Nanobody edits against an Escherichia coli metal-binding protein

The target is a metal-binding protein from Escherichia coli: MKTGPLNESELEWLDDILTKYNTDHAILDVAELDGLLTAVLSSPQEIEPAQWLVAVWGGADYVPRWASEKEMTRFMNLAFQHMADTAERLNEFPEQFEQLFGLREVDGSELTIVEEWCFGYMRGVALSD

The starting nanobody, numbered sequentially like the target, is: QVQLQESGGGLVQAGGSLRLSCAASGNISSILLVGWYRQAPGKERELVAGITSDGITRYADSVKGRFTISRDNAKNTVYLQMNSLKPEDTAVYYCAVLQLDSSGDYTLEQYWGQGTQVTVSS

Predicted complex (target, then binder):
């Protein structure tokens, strides 16, 4: 597994894979994935990878029938890499929390929040009690 | 602190309607998402309907066409109109709010109501 933040091509690939296997139960895009993983990492309760991986798709019944093992493995590797990078940023730079949402704030003017991120975050919150 | 006050749950016959209300009060800041979640016995909590600050809505597939989420920003209240109710809709319904508090450092806050029982009899 590679380390560090995902590059633009890797993020784009994740968006494509989420679109390819999209259902009414699954998360929609990388912004929603980021929100989900942020909530998992922020949870006082430890959330096992099996739980949040299933949650990406909305339940065990909706996990994709992957076109290949290679496709599945790439998805998992990129998701874990992003999670590890997010965990590092949360641990080392907690005062930069707003920069981890995929939201942007201009000093004194406006706060932009991606709606998909918020739905993803609350999906992750719902995994713990 | 934000407090969520739910109302409108109860017992109803199949085919009937209920309207749930969730009134938010307290230190309300930038609300990002308000939603209704439900949990039936032995099942995981699931999103029923949500509405963002920009008015984007999302519904569980099982309730599309029957349930409508709406909000009254003047009252800080969110509604869930539930029509054509089925026994499968029986659950505890929870109101949830996600907000961004900017009164110091930006903090992401989540609040949940106590839940209201909806029971649909056949």

All structures and changes in binding described here are computed, not measured.

The mutant L33→M + G50→N + L100→I is a far poorer predicted binder than the starting design, which remains the incumbent. Binder L33 in CDR1 originally lies against target C118, F119 and M122, G50 in CDR2 grazes target F119, and L100 in CDR3 meets target L111. The mutant cannot be placed reliably, so crowding near F119 is only a guess.

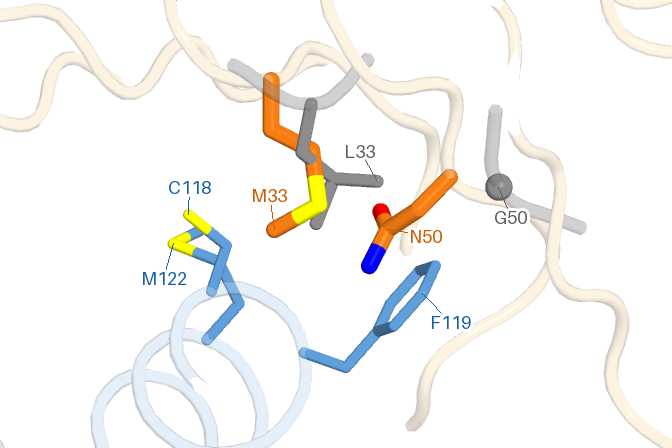
L33→M and G50→N near target C118, F119 and M122, with old side chains gray, new ones orange and target residues blue. In every panel, a dashed line is a polar contact in that particular model; a bond that most other predictions lack is treated as absent in the text.

D54→E + L98→V + L100→F scores below the incumbent. In CDR3, L98 reaches target C118, Y121 and M122, whereas the shorter valine keeps only Y121. Binder E54 and F100 find no lasting partner, and framework K64 loses its salt bridge to target D24. Reduced hydrophobic contact is a plausible cause.

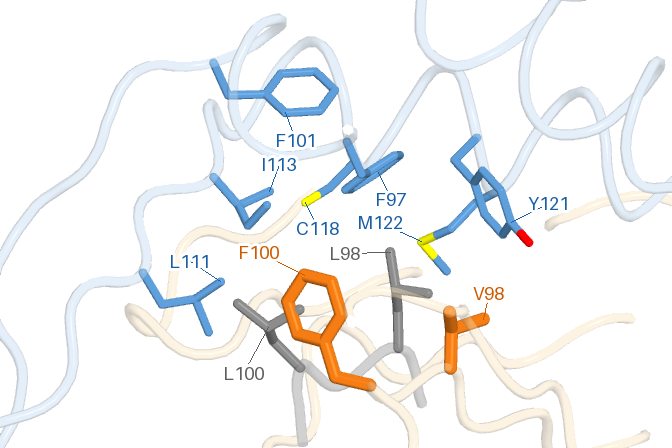
L98→V and L100→F near target L111, C118, Y121 and M122.

L33→F + A96→V + L98→V is expected to hurt greatly. All three original side chains border target M122, A96 only lightly. Redistributing bulk around that methionine may spoil the fit, but there is no dependable model to confirm it.

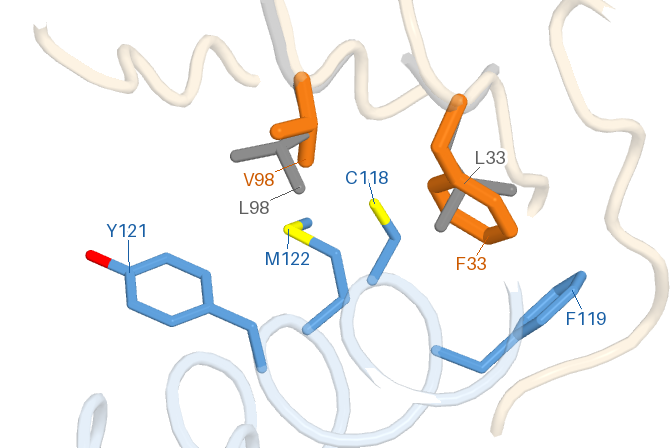
L33→F and L98→V overlaid on the incumbent's pose, near target C118, F119, Y121 and M122.

G50→L + D54→E + A96→V is expected to reduce affinity. Binder G50 and A96 skim target F119 and M122 respectively, while D54 sits near the like-charged target E115. The mutant's placement is uncertain, but such light contacts may not mean there is room for larger side chains.

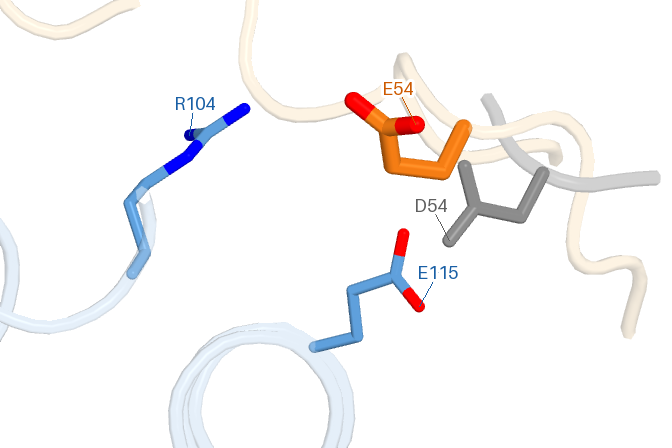
D54→E near target R104 and E115.

L32→P + G50→R + I56→K + L108→P scores far below the incumbent. Binder L32 normally touches target I113 and C118, I56 touches target E115, and L108 rests among target aromatics F97, F101, W117 and Y121. No clear binding mode emerges. The prolines might distort CDR1 and CDR3, and arginine might crowd position 50.

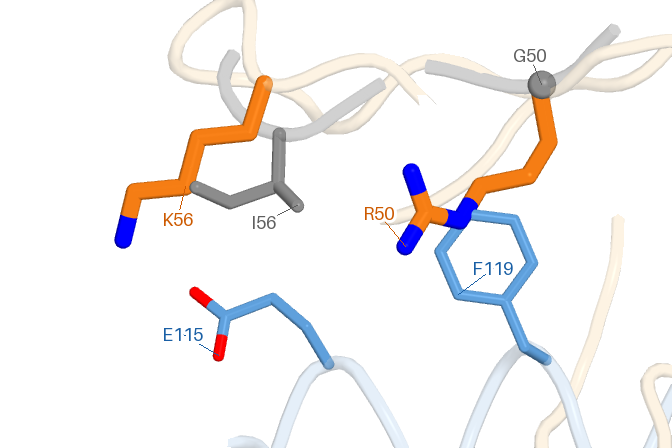
I56→K and G50→R overlaid on the incumbent's pose, near target E115 and F119.

L32→Q + L33→I + T52→N makes a poorer predicted binder. The CDR1 leucines cover target C118, and T52 in CDR2 meets target E115 and F119. Added polarity could suit this largely nonpolar patch badly, though the new contacts are unresolved.

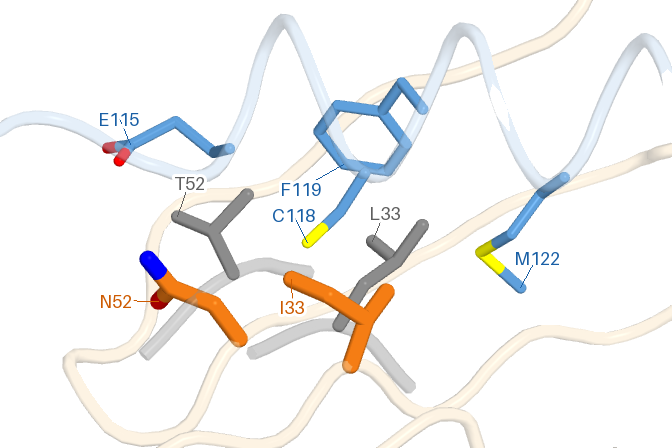
L33→I and T52→N near target E115, C118, F119 and M122.

With L32→K + R58→Q + L100→Q, affinity is expected to fall sharply. R58 in CDR2 forms a salt bridge with target E32 and leans on target F119. Glutamine cannot supply that charge, and two hydrophobic side chains turn polar alongside it. Either change may matter, and the mutant has no trustworthy pose.

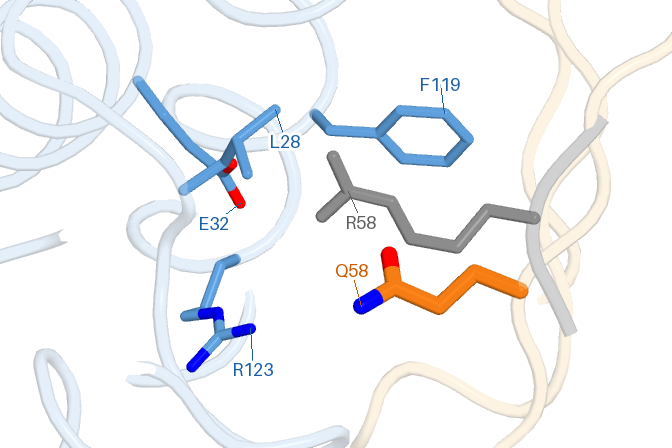
R58→Q near target L28, E32, F119 and R123.

G50→S + T52→V + L98→N is a much poorer predicted binder. The first two edits alter CDR2 beside target F119, and the third replaces the leucine covering target C118, Y121 and M122. The model is inconclusive, but a short amide is probably a bad match for that surface.

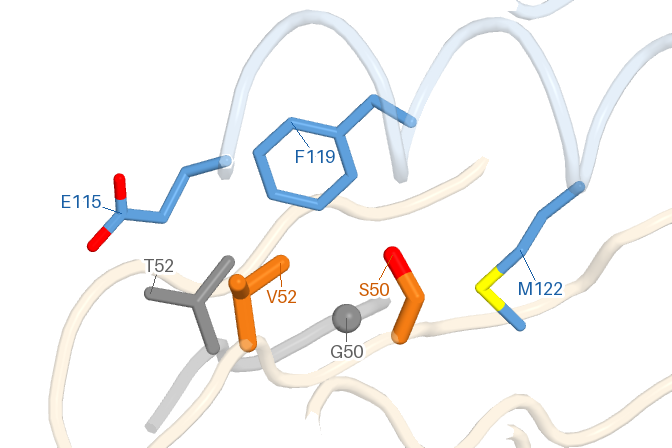
T52→V and G50→S near target E115, F119 and M122.

D54→E + L108→I + Q110→D scores above the incumbent and replaces it. Binder E54 now touches target E115, although their like charges remain close. I108 keeps target W117 and Y121 but gives up F97 and F101, and D110 meets target V125 as glutamine does. These contacts do not readily explain the gain.

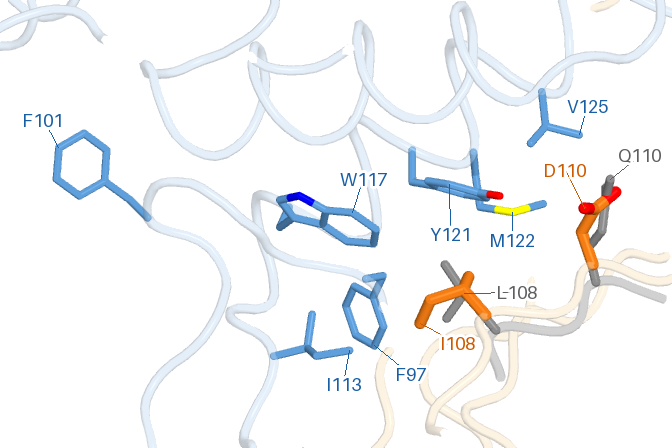
L108→I and Q110→D near target F97, F101, W117, Y121 and V125.

L32→F + L33→Q + I56→M is expected to hurt. Binder F32 loses hold of target I113 and C118, Q33 retains only target C118, and M56 trades target E115 for F119. The nanobody shifts, gaining hydrogen bonds from Y37 to the target M122 backbone and from T52 to target E115. These apparently fail to offset the lost packing.

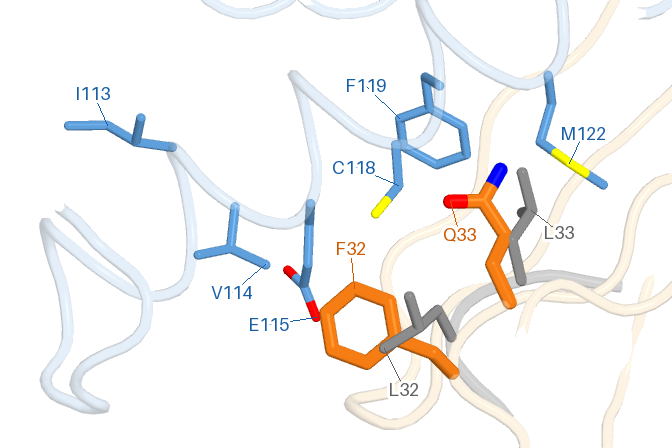
L33→Q and L32→F near target I113, C118, F119 and M122.

L32→G + L100→D + D110→Y scores below the incumbent. G32 gives up target I113 and C118, and D100 gives up target F97 and I113, the partners of L100 in the incumbent. Y110 still meets target V125. The pose moves and binder L98 leaves target C118, again suggesting a cost to uncovering hydrophobic surface.

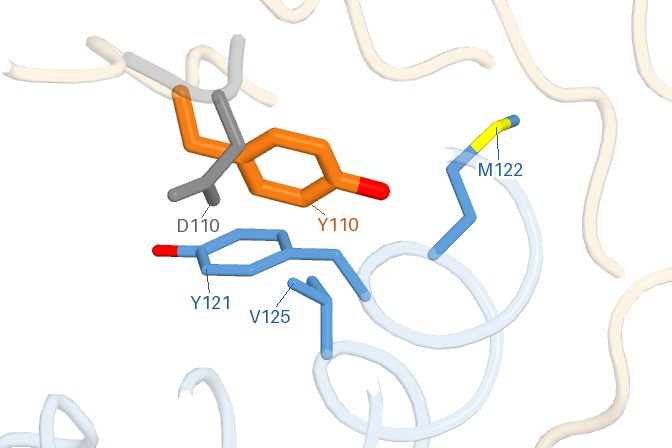
D110→Y near target Y121, M122 and V125.

L33→Y + D105→S + Y106→F is expected to reduce affinity greatly. Y33 keeps the leucine's partners. In CDR3, S105 loses contact with target E95, and F106 moves from target F97 and L111 to target E98. Strain from the bulky tyrosine or poorer CDR3 packing could contribute, but the contacts leave the size of the drop unexplained.

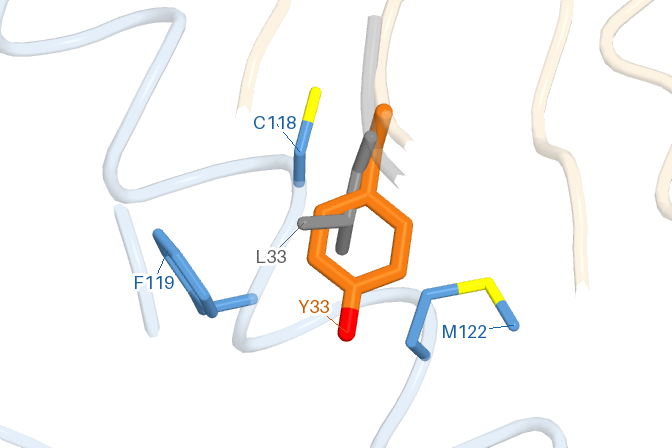
L33→Y near target C118, F119 and M122.

L32→I + R58→G + D110→G scores far below the incumbent, in which R58 lies against target L28 and F119 while pairing with target E32. The glycines remove both that side chain and the one facing target V125. This probably costs important contacts, although the complex cannot be modelled with confidence.

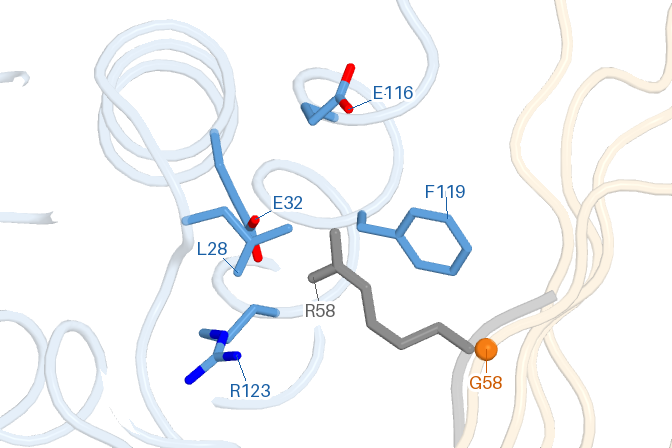
R58→G overlaid on the incumbent's pose, near target L28, E32 and F119.

R58→M + L98→V + I108→M gives a far poorer predicted binder, with no settled orientation. Methionine at 58 offers nonpolar bulk but no charge for target E32. The CDR3 edits alter both side chains facing target Y121, so the missing salt bridge cannot take sole blame.

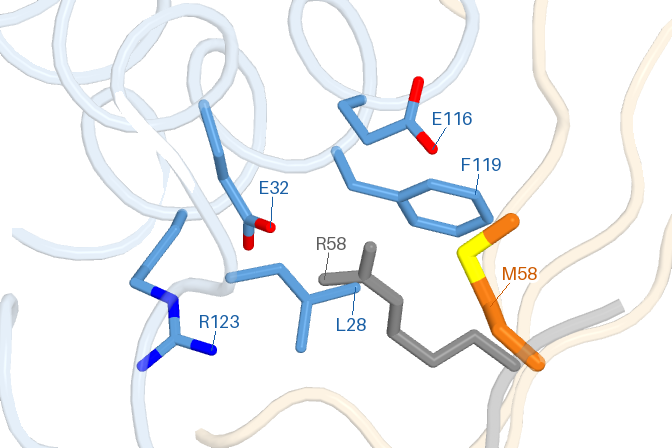
R58→M overlaid on the incumbent's pose, near target L28, E32 and F119.

I56→R + Y106→P + I108→V + D110→L is expected to enhance affinity and becomes the incumbent. R56 keeps its contact with target E115 and adds salt bridges to E115 and E116. P106 meets target E95 and F97, releasing L111, while V108 retains target W117 and Y121. L110 reaches target M122 as well as V125. In the framework, Y37 gains a hydrogen bond to the target M122 backbone, and D61 leaves the like-charged target D24. Better matching of charge and hydrophobicity probably helps, though no edit is isolated.

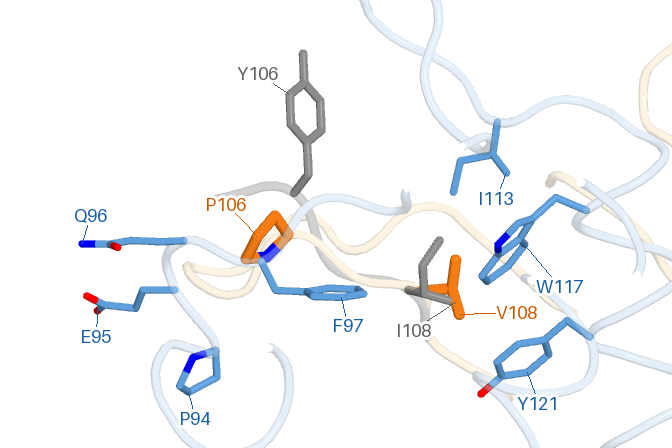
Y106→P and I108→V near target E95, F97, W117 and Y121, with the unedited binder overlaid on the mutant's pose.

L33→A + E54→G + D105→N is a better predicted binder and is carried forward. A33 keeps target C118 and M122 but no longer reaches F119. G54 only brushes target E115, shedding a like-charge pairing along with a salt bridge to target R104. Binder position 105 has no stable contact before or after, and binder Y37, L98 and L110 stop packing against target M122. Relief of crowding or repulsion may outweigh these losses.

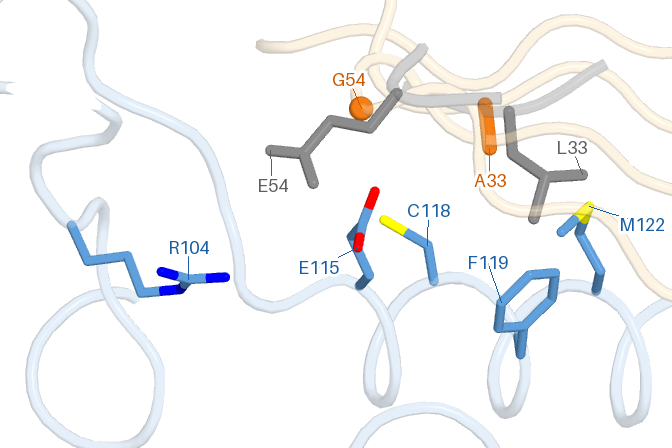
L33→A and E54→G near target R104, E115, C118, F119 and M122.

The best design overall carries L33→A + D54→G + I56→R + D105→N + Y106→P + L108→V + Q110→L. It scores far above the start, and its interface is confidently modelled: QVQLQESGGGLVQAGGSLRLSCAASGNISSILAVGWYRQAPGKERELVAGITSGGRTRYADSVKGRFTISRDNAKNTVYLQMNSLKPEDTAVYYCAVLQLDSSGNPTVELYWGQGTQVTVSS

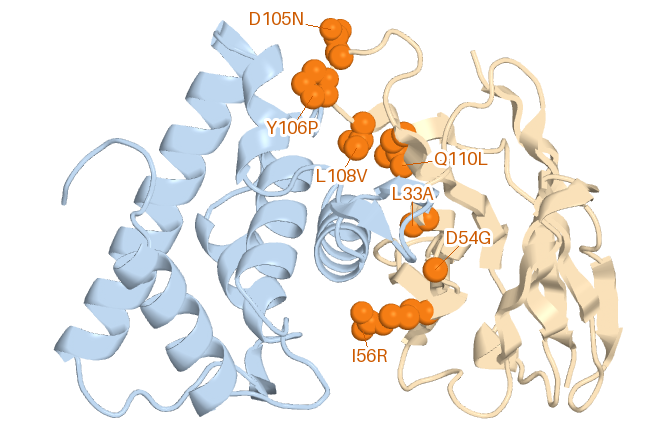
The final complex, with the target pale blue, the binder pale orange and side chains that differ from the start as orange spheres.

The predictions favor a binder that covers the target's hydrophobic helix from W117 to A126 and offers positive charge to the neighboring glutamates. In CDR2, that means R56 for target E115 and E116, R58 for target E32, T52 hydrogen bonding to target E115, and glycine at 50 and 54. Nonpolar side chains do the covering: binder L32, A33 and L98 around target C118, V108 against target W117 and Y121, and L110 against target V125. Framework Y37, L47 and W112 extend this surface over target M122 and V125.

The predictions disfavor mutants that replace binder L32 or R58, shorten L98, add a side chain at 50, or put an aromatic ring at 33. Every edit comes in a combination, so these preferences are inferred from patterns across mutants.